# Designing a minibinder against a Planosporangium anti-sigma factor antagonist

The target is the anti-sigma factor antagonist from Planosporangium.

Target sequence: MDTSGHEIGPAPLQIDRSSDGHGRVCLAVAGELDISNLDRLRHAVDGVLAEPGVTALVLDLRPLQFIDSSGVQVLMRGRRTAAGRGIDFGILNAHGKVLRVLSVLGVHDVLSITEQPEL

Starting binder sequence: PPLPGAEILFIAKDKKDPNIATLFVDYRGNFLVVKVKLEGGKAKVLSFWSKNPALAYVKDDIARMYQRLVNQ

Backbone model:
Amino acid sequence: MDTSGHEIGPAPLQIDRSSDGHGRVCLAVAGELDISNLDRLRHAVDGVLAEPGVTALVLDLRPLQFIDSSGVQVLMRGRRTAAGRGIDFGILNAHGKVLRVLSVLGVHDVLSITEQPEL
Amino acid sequence: PPLPGAEILFIAKDKKDPNIATLFVDYRGNFLVVKVKLEGGKAKVLSFWSKNPALAYVKDDIARMYQRLVNQ
Repeated sequence: MDTSGHEIGPAPLQIDRSSDGHGRVCLAVAGELDISNLDRLRHAVDGVLAEPGVTALVLDLRPLQFIDSSGVQVLMRGRRTAAGRGIDFGILNAHGKVLRVLSVLGVHDVLSITEQPEL
Repeated sequence: PPLPGAEILFIAKDKKDPNIATLFVDYRGNFLVVKVKLEGGKAKVLSFWSKNPALAYVKDDIARMYQRLVNQ
């Protein structure tokens, strides 16, 4: 990464949406989540939670390699927003460094969902 | 609320001691984790976590927010 003023881009983040067509939405979150790109996740989550007919939102963190406290805050706020709208909200498949951060901050059990077929 | 800009996002009660709770807080865009214990109707801070430790100055205000919720 060149620091001379050309391109210092945000950390890599890919968000892939899928749906069962019956109100259950999954966002697969790949790459690294930090202050440089957390607005992209926040907008995706807020958008799903605002859609008519959504009853559940699951974030699949299997392809996520890094999260910091800014990212954790986005997840916790998303959970609060979903609860206020009666939408089930949760994360699945956190591992490695991501699982460690979520566990150290005490949020993993709060954010976990048990309905995902693939654990 | 006694601390403008603070919002408790979730309260996790301790499984062994119902007088202990962990508060997950948004304070002006900052994520805080505050463990509190109720003693005689007053909340005391047991631990405080923030990426910016200078924010520890708000910990007692956050404990008082929780104290008010529980004492209703």

All structures and binding changes described here are computed predictions, and none has been checked by experiment.

## Candidate 1

The starting binder has no reliably placed contacts with the target. What happens with aspartate in place of Glu7 and glutamate in place of Phe10, both on its first strand?

The modelled interaction gets far stronger, and this becomes the working design. The binder's Asp7 forms salt bridges with target Arg77 and Arg80, while Glu10 pairs with target Arg79 and lies against Met76 and Val110. Acids plausibly suit this arginine-rich helix, though neither mutation can be credited alone.

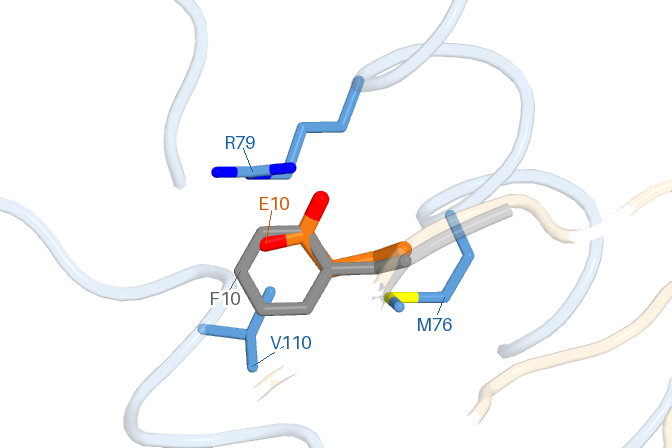
Glutamate (orange) in place of Phe10 (gray), with target Met76, Arg79 and Val110 in blue. Dashes in these pictures mark polar contacts in a single prediction; a bond that most other predictions lack is treated as absent in the text.

## Candidate 2

On the binder's second strand, Phe24 rests against target Met76, Gly106, Val107 and Val110. How does histidine in place of Phe24 fare?

It ranks far lower, so phenylalanine stays. No dependable binding arrangement emerges, probably because a smaller, more polar ring is a poor match for this hydrophobic patch.

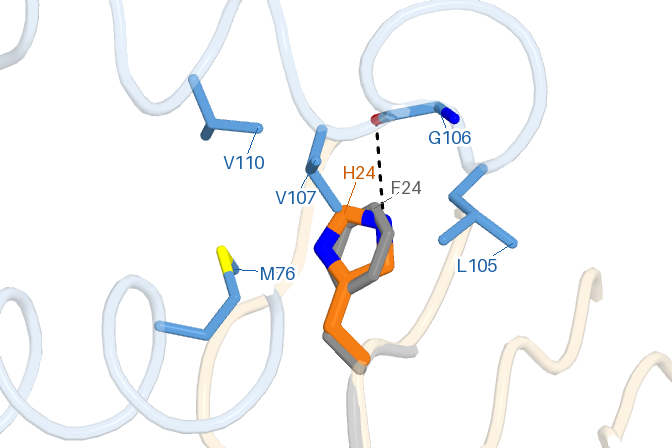
Histidine in place of Phe24, with target Met76, Leu105, Gly106, Val107 and Val110.

## Candidate 3

The binder's Glu10 pairs with target Arg79 and touches Met76 and Val110. What does alanine in place of Glu10 do?

Predicted affinity falls, and glutamate is retained. Alanine only grazes those three residues, while binder Phe24 loses target Val110 and binder Phe31 loses target Val107. A methyl group seems to lack the charge and reach this site favors.

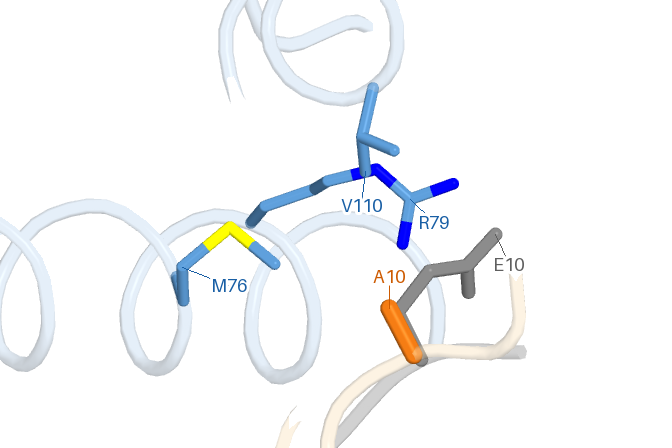
Alanine in place of Glu10, with target Met76, Arg79 and Val110.

## Candidate 4

Asp26, on the binder's second strand, hydrogen-bonds to target Gln73 and forms a salt bridge with Arg77. What follows from tyrosine in place of Asp26?

The modelled interaction gets much weaker, and the mutation is dropped. The binder can no longer be placed with confidence, perhaps because the bulky ring crowds these polar side chains.

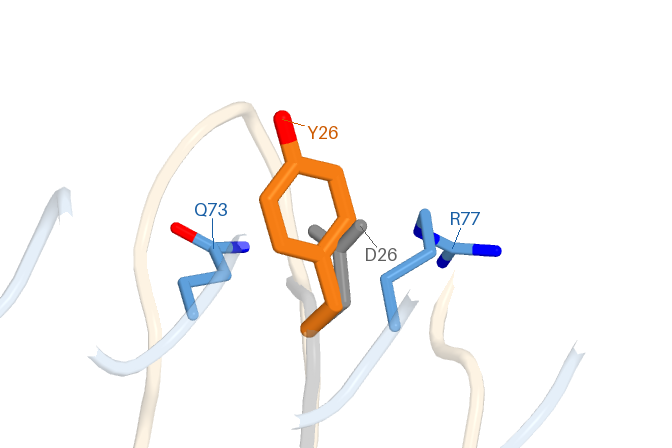
Tyrosine in place of Asp26, overlaid on the earlier pose beside target Gln73 and Arg77.

## Candidate 5

The binder's Phe24 covers target Met76, Gly106, Val107 and Val110. Where does a candidate with tryptophan in place of Phe24 rank?

It ranks higher and becomes the working design. Trp24 keeps all those partners and adds a hydrogen bond to the backbone of target Leu105. A broad hydrophobic ring with an NH donor apparently outweighs some losses elsewhere: binder Glu10 no longer nestles against target Met76 and Arg79, although its salt bridge survives, and binder Phe31 loses target Val107.

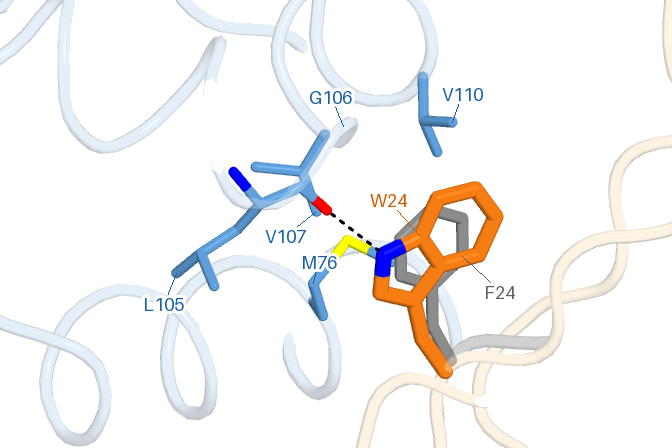
Tryptophan in place of Phe24, with target Met76, Leu105, Gly106, Val107 and Val110.

## Candidate 6

Leu9, on the binder's first strand, leans on target Met76. What is the effect of glutamine in place of Leu9?

Predicted affinity falls sharply, so leucine remains. The complex is too uncertain to show new contacts, but a polar amide is likely a poor partner for the greasy methionine.

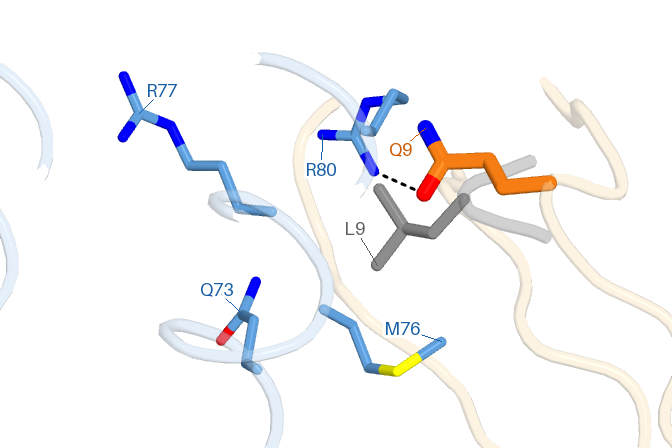
Glutamine in place of Leu9, with target Gln73, Met76, Arg77 and Arg80.

## Candidate 7

The binder's Glu10 pairs with target Arg79, and its fourth-strand Trp49 lies against target Ser69 and Leu105. What about leucine in place of Glu10 together with phenylalanine in place of Trp49?

The pair ranks far lower and is discarded, with no reliable placement on the target. Removing the charge, shrinking the ring or both could be responsible.

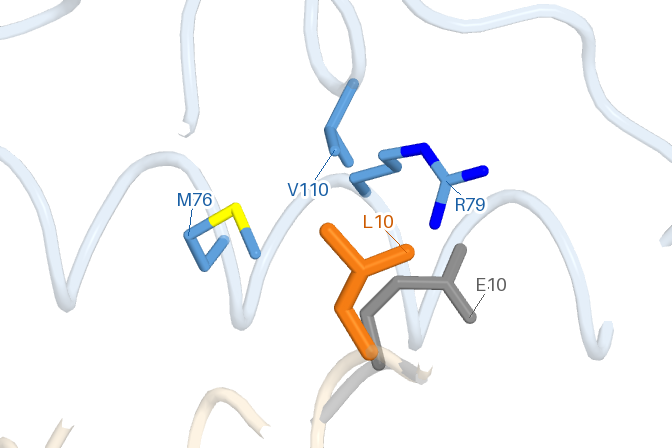
Leucine in place of Glu10, overlaid on the earlier pose beside target Met76, Arg79 and Val110.

## Candidate 8

The binder's Ile8 makes a backbone hydrogen bond with target Arg80, and its Leu9 touches target Met76. How does it respond to valine in place of Ile8 and aspartate in place of Leu9?

Its modelled interaction gets far weaker, and neither mutation is kept. No clear binding mode remains. Since valine offers the same backbone, the charge beside the methionine is the likelier cause, though it is not tested alone.

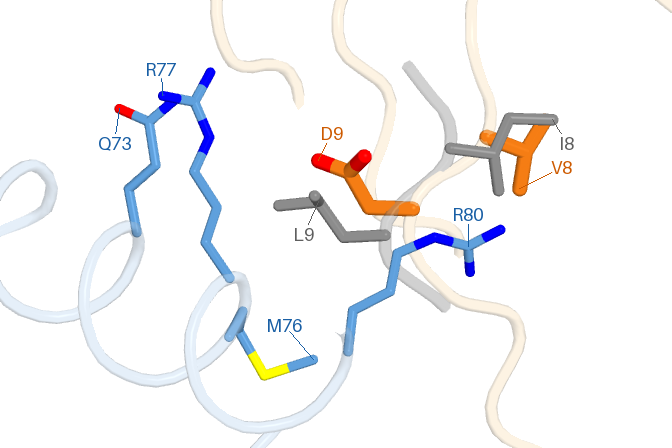
Valine in place of Ile8 and aspartate in place of Leu9, with target Gln73, Met76, Arg77 and Arg80.

## Candidate 9

The binder's Glu10 pairs with target Arg79, while its third-strand Phe31 sits against target Val72, Gln73 and Met76. What comes of lysine in place of Glu10 and tyrosine in place of Phe31?

Predicted affinity falls steeply, leaving the working design as it is. The candidate's position on the target is uncertain. Lysine may repel the arginine, and tyrosine may bury a hydroxyl, but these effects cannot be separated.

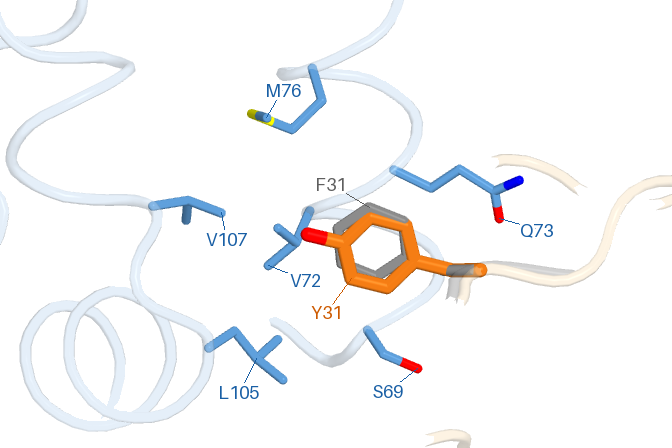
Tyrosine in place of Phe31, overlaid on the earlier pose beside target Ser69, Val72, Gln73, Met76, Leu105 and Val107.

## Candidate 10

The binder's Leu9 and Glu10 engage target Met76 and Arg79, respectively. How do methionine in place of Leu9 and arginine in place of Glu10 perform?

Together they rank far lower and are set aside, giving no trustworthy complex. Arginine facing arginine suggests repulsion, although methionine's different shape may also matter.

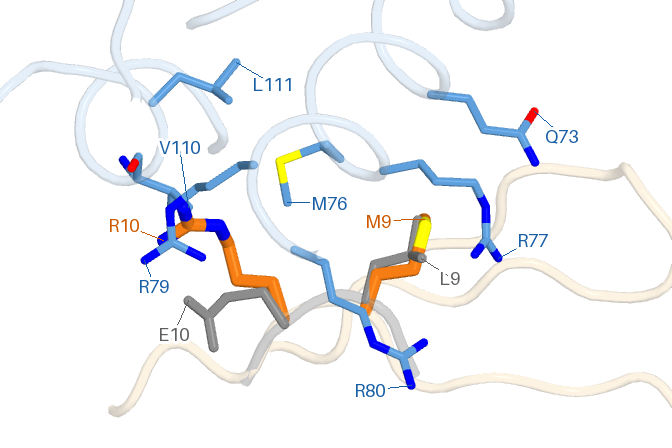
Methionine in place of Leu9 and arginine in place of Glu10, overlaid on the earlier pose near target Met76, Arg77, Arg79 and Arg80.

## Candidate 11

In the binder's loops, Gly29 makes a backbone hydrogen bond with target Gln73, and Lys51 just brushes target Asp68 and Ser69. What happens with asparagine in place of Gly29 and aspartate in place of Lys51?

Predicted affinity rises, and both join the working design. Asn29 keeps the backbone bond and adds a hydrogen bond to target Arg77, while Asp51 only skims target Ser69 and Gln73. Binder Leu9 also reaches target Arg80, and binder Asn30 gains a backbone hydrogen bond with target Gln73. The added polar contacts may explain the gain, but each mutation's share is unknown.

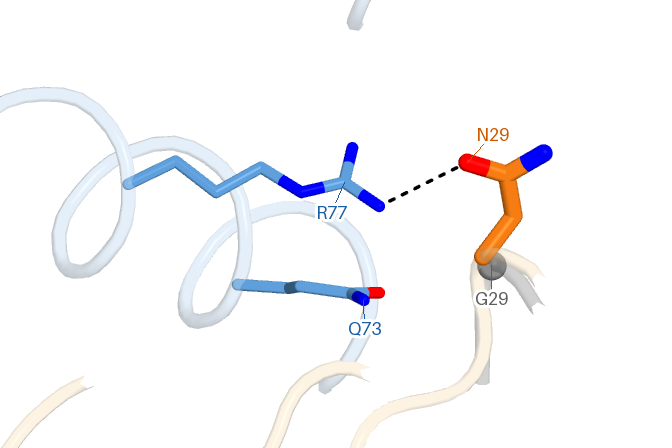
Asparagine in place of Gly29, with target Gln73 and Arg77.

## Candidate 12

The binder's Trp49 rests on target Ser69 and Leu105. What does threonine in place of Trp49 change?

The modelled interaction gets weaker, so tryptophan stays. Threonine makes no lasting contact with the target, presumably because it is too short to reach.

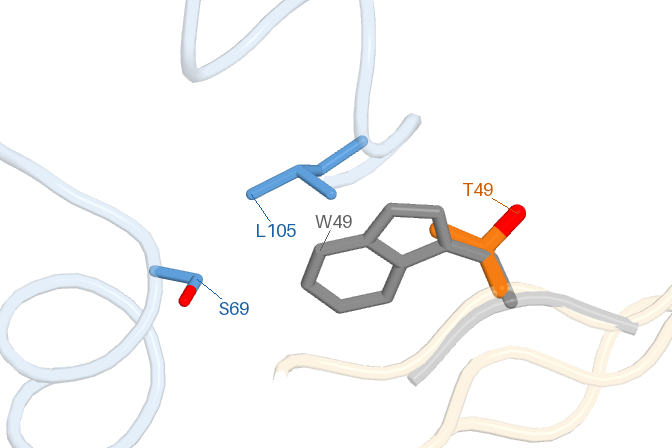
Threonine in place of Trp49, with target Ser69 and Leu105.

## Candidate 13

The binder's Asp26 has a hydrogen bond to target Gln73 and a salt bridge with Arg77. How does serine in place of Asp26 compare?

This candidate ranks higher and is carried forward. Ser26 hydrogen-bonds to both target residues, so a small polar group seems sufficient without a charge. Binder Leu9 gains target Gln73 but loses Arg80, and binder Phe31 gains target Ser69 and Leu105. The hydrogen bonds from binder Asn29 to target Arg77 and from binder Asn30 to target Gln73 disappear. The smaller residue may let the sheet settle into a better fit.

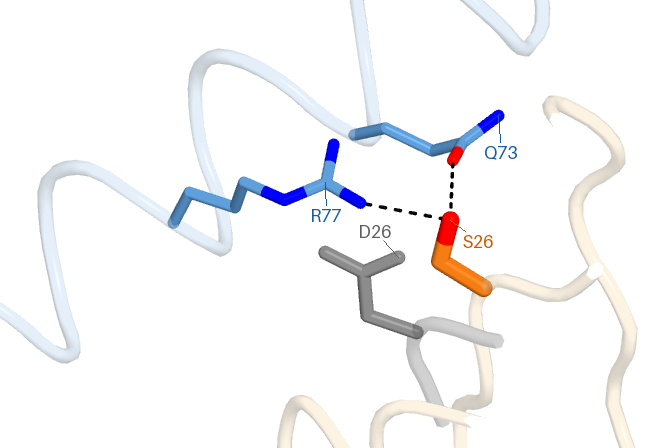
Serine in place of Asp26, with target Gln73 and Arg77.

## Candidate 14

The binder's Leu9 now fits against target Gln73, Met76 and Arg77. What results from valine in place of Leu9?

Predicted affinity falls a long way, and leucine is kept. Valine still touches target Met76 and Arg77 but misses Gln73. Its shorter, beta-branched shape may fill the site poorly, though the contacts hardly explain so large a drop.

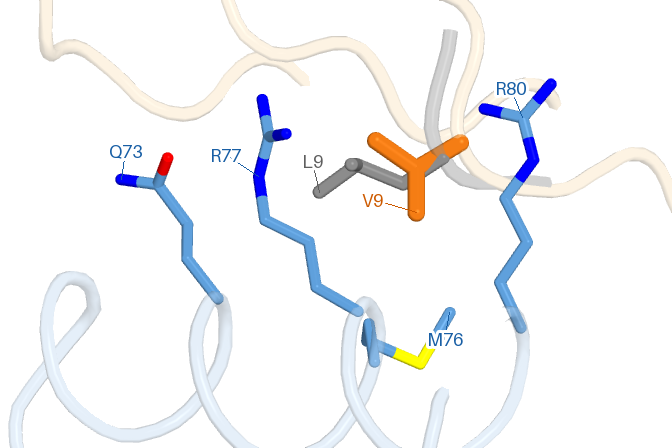
Valine in place of Leu9, with target Gln73, Met76, Arg77 and Arg80.

## Candidate 15

The binder's Leu9 contacts target Gln73, Met76 and Arg77, and its Asp51 now touches and hydrogen-bonds to target Ser69. Where do alanine in place of Leu9 and leucine in place of Asp51 lead?

The candidate ranks far lower and is not adopted. It has no well-defined binding mode. Alanine removes hydrophobic bulk and leucine's side chain cannot hydrogen-bond, so either could contribute.

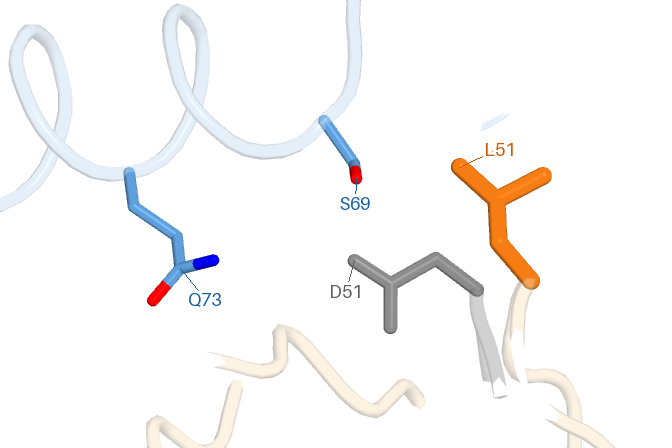
Leucine in place of Asp51, overlaid on the earlier pose beside target Ser69 and Gln73.

## Candidate 16

Binder Leu9 still meets target Gln73, Met76 and Arg77, and binder Asp51 bonds to target Ser69. What if alanine in place of Leu9 comes with glutamate in place of Asp51?

The modelled interaction gets far weaker, and both are dropped. Placement is again unreliable despite the retained acid. That casts suspicion on the shared alanine, without clearing the longer glutamate.

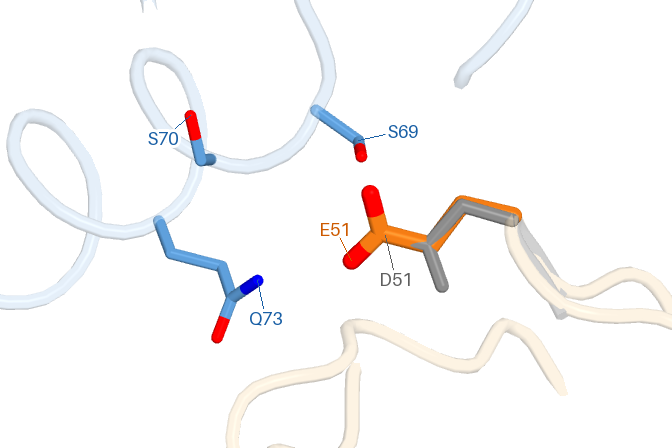
Glutamate in place of Asp51, overlaid on the earlier pose beside target Ser69, Ser70 and Gln73.

## Candidate 17

The binder's Glu10 forms a salt bridge with target Arg79. How does leucine in place of Glu10 fare on its own?

It ranks lower, so glutamate remains. Leucine settles against target Met76 and Val110, while binder Leu9 loses target Gln73 and binder Trp24 loses target Val110. The new hydrophobic contact apparently cannot make up for these losses and the missing salt bridge.

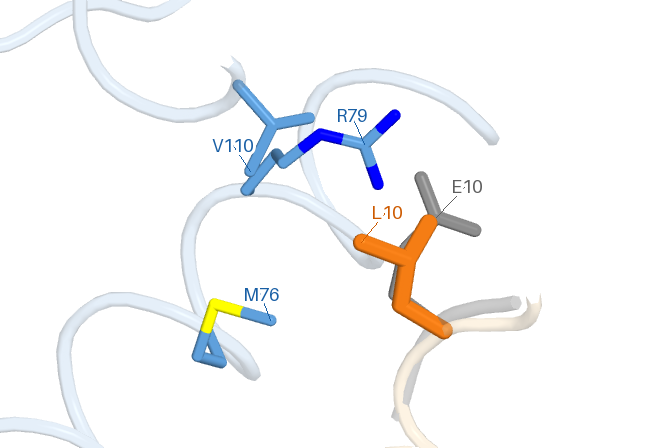
Leucine in place of Glu10, with target Met76, Arg79 and Val110.

## Candidate 18

The binder's Ile8 has a backbone hydrogen bond with target Arg80, and its Trp49 touches target Leu105. What do lysine in place of Ile8 and methionine in place of Trp49 do?

Predicted affinity falls sharply, and neither is kept. No convincing complex is predicted. Positive charge near the target's arginines and loss of the broad ring are both plausible causes.

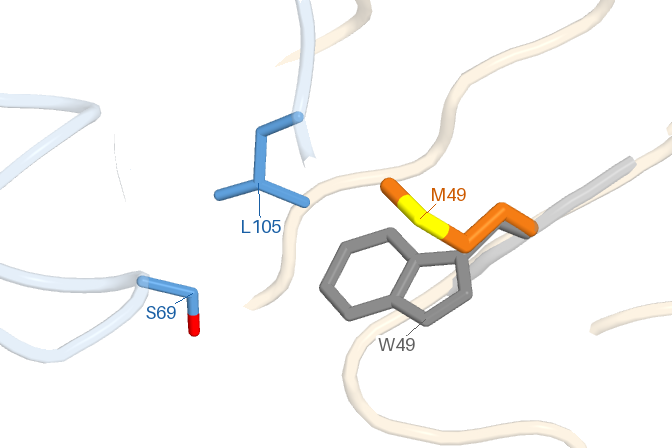
Methionine in place of Trp49, overlaid on the earlier pose beside target Ser69 and Leu105.

## What this target wants from a binder

The best design is candidate 13, which ranks far higher than the start and has a confidently predicted interface. Its mutations give it Asp7, Glu10, Trp24, Ser26, Asn29 and Asp51.

Final binder sequence: PPLPGADILEIAKDKKDPNIATLWVSYRNNFLVVKVKLEGGKAKVLSFWSDNPALAYVKDDIARMYQRLVNQ

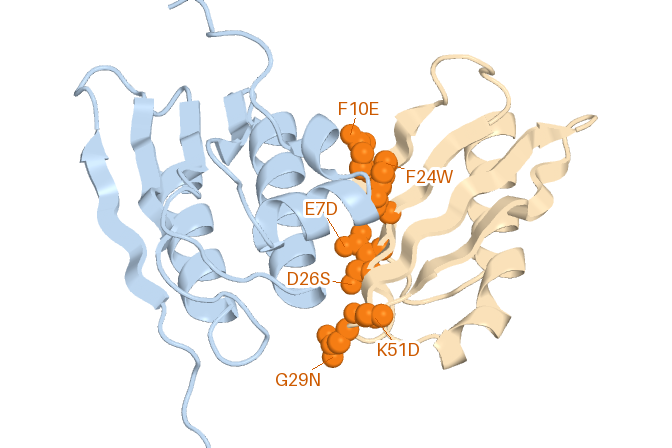
The whole final complex, with the target pale blue, the binder pale orange and side chains that differ from the start as orange spheres.

The predictions favor a hydrophobic center on the binder's sheet. Leucine at position 9 fits against target Gln73, Met76 and Arg77. Tryptophan at 24 covers target Met76, Gly106, Val107 and Val110 and bonds to the Leu105 backbone. Binder Phe31 and Trp49 add aromatic contact around target Leu105, though position 31 is never varied alone.

Around that center, they favor acids at binder positions 7 and 10, facing target Arg77, Arg79 and Arg80, and a small hydrogen-bonding residue at 26, facing target Gln73 and Arg77. Binder Ile8 adds a backbone bond with target Arg80, and binder Asp51 bonds to target Ser69, although the separate value of positions 7, 8 and 51 is untested.

They disfavor glutamine or valine at binder position 9, losing the acid at 10, a small polar ring at 24, a bulky ring at 26 and a short side chain at 49. Positive charge on the first strand also looks best avoided, though that evidence comes only from paired mutations.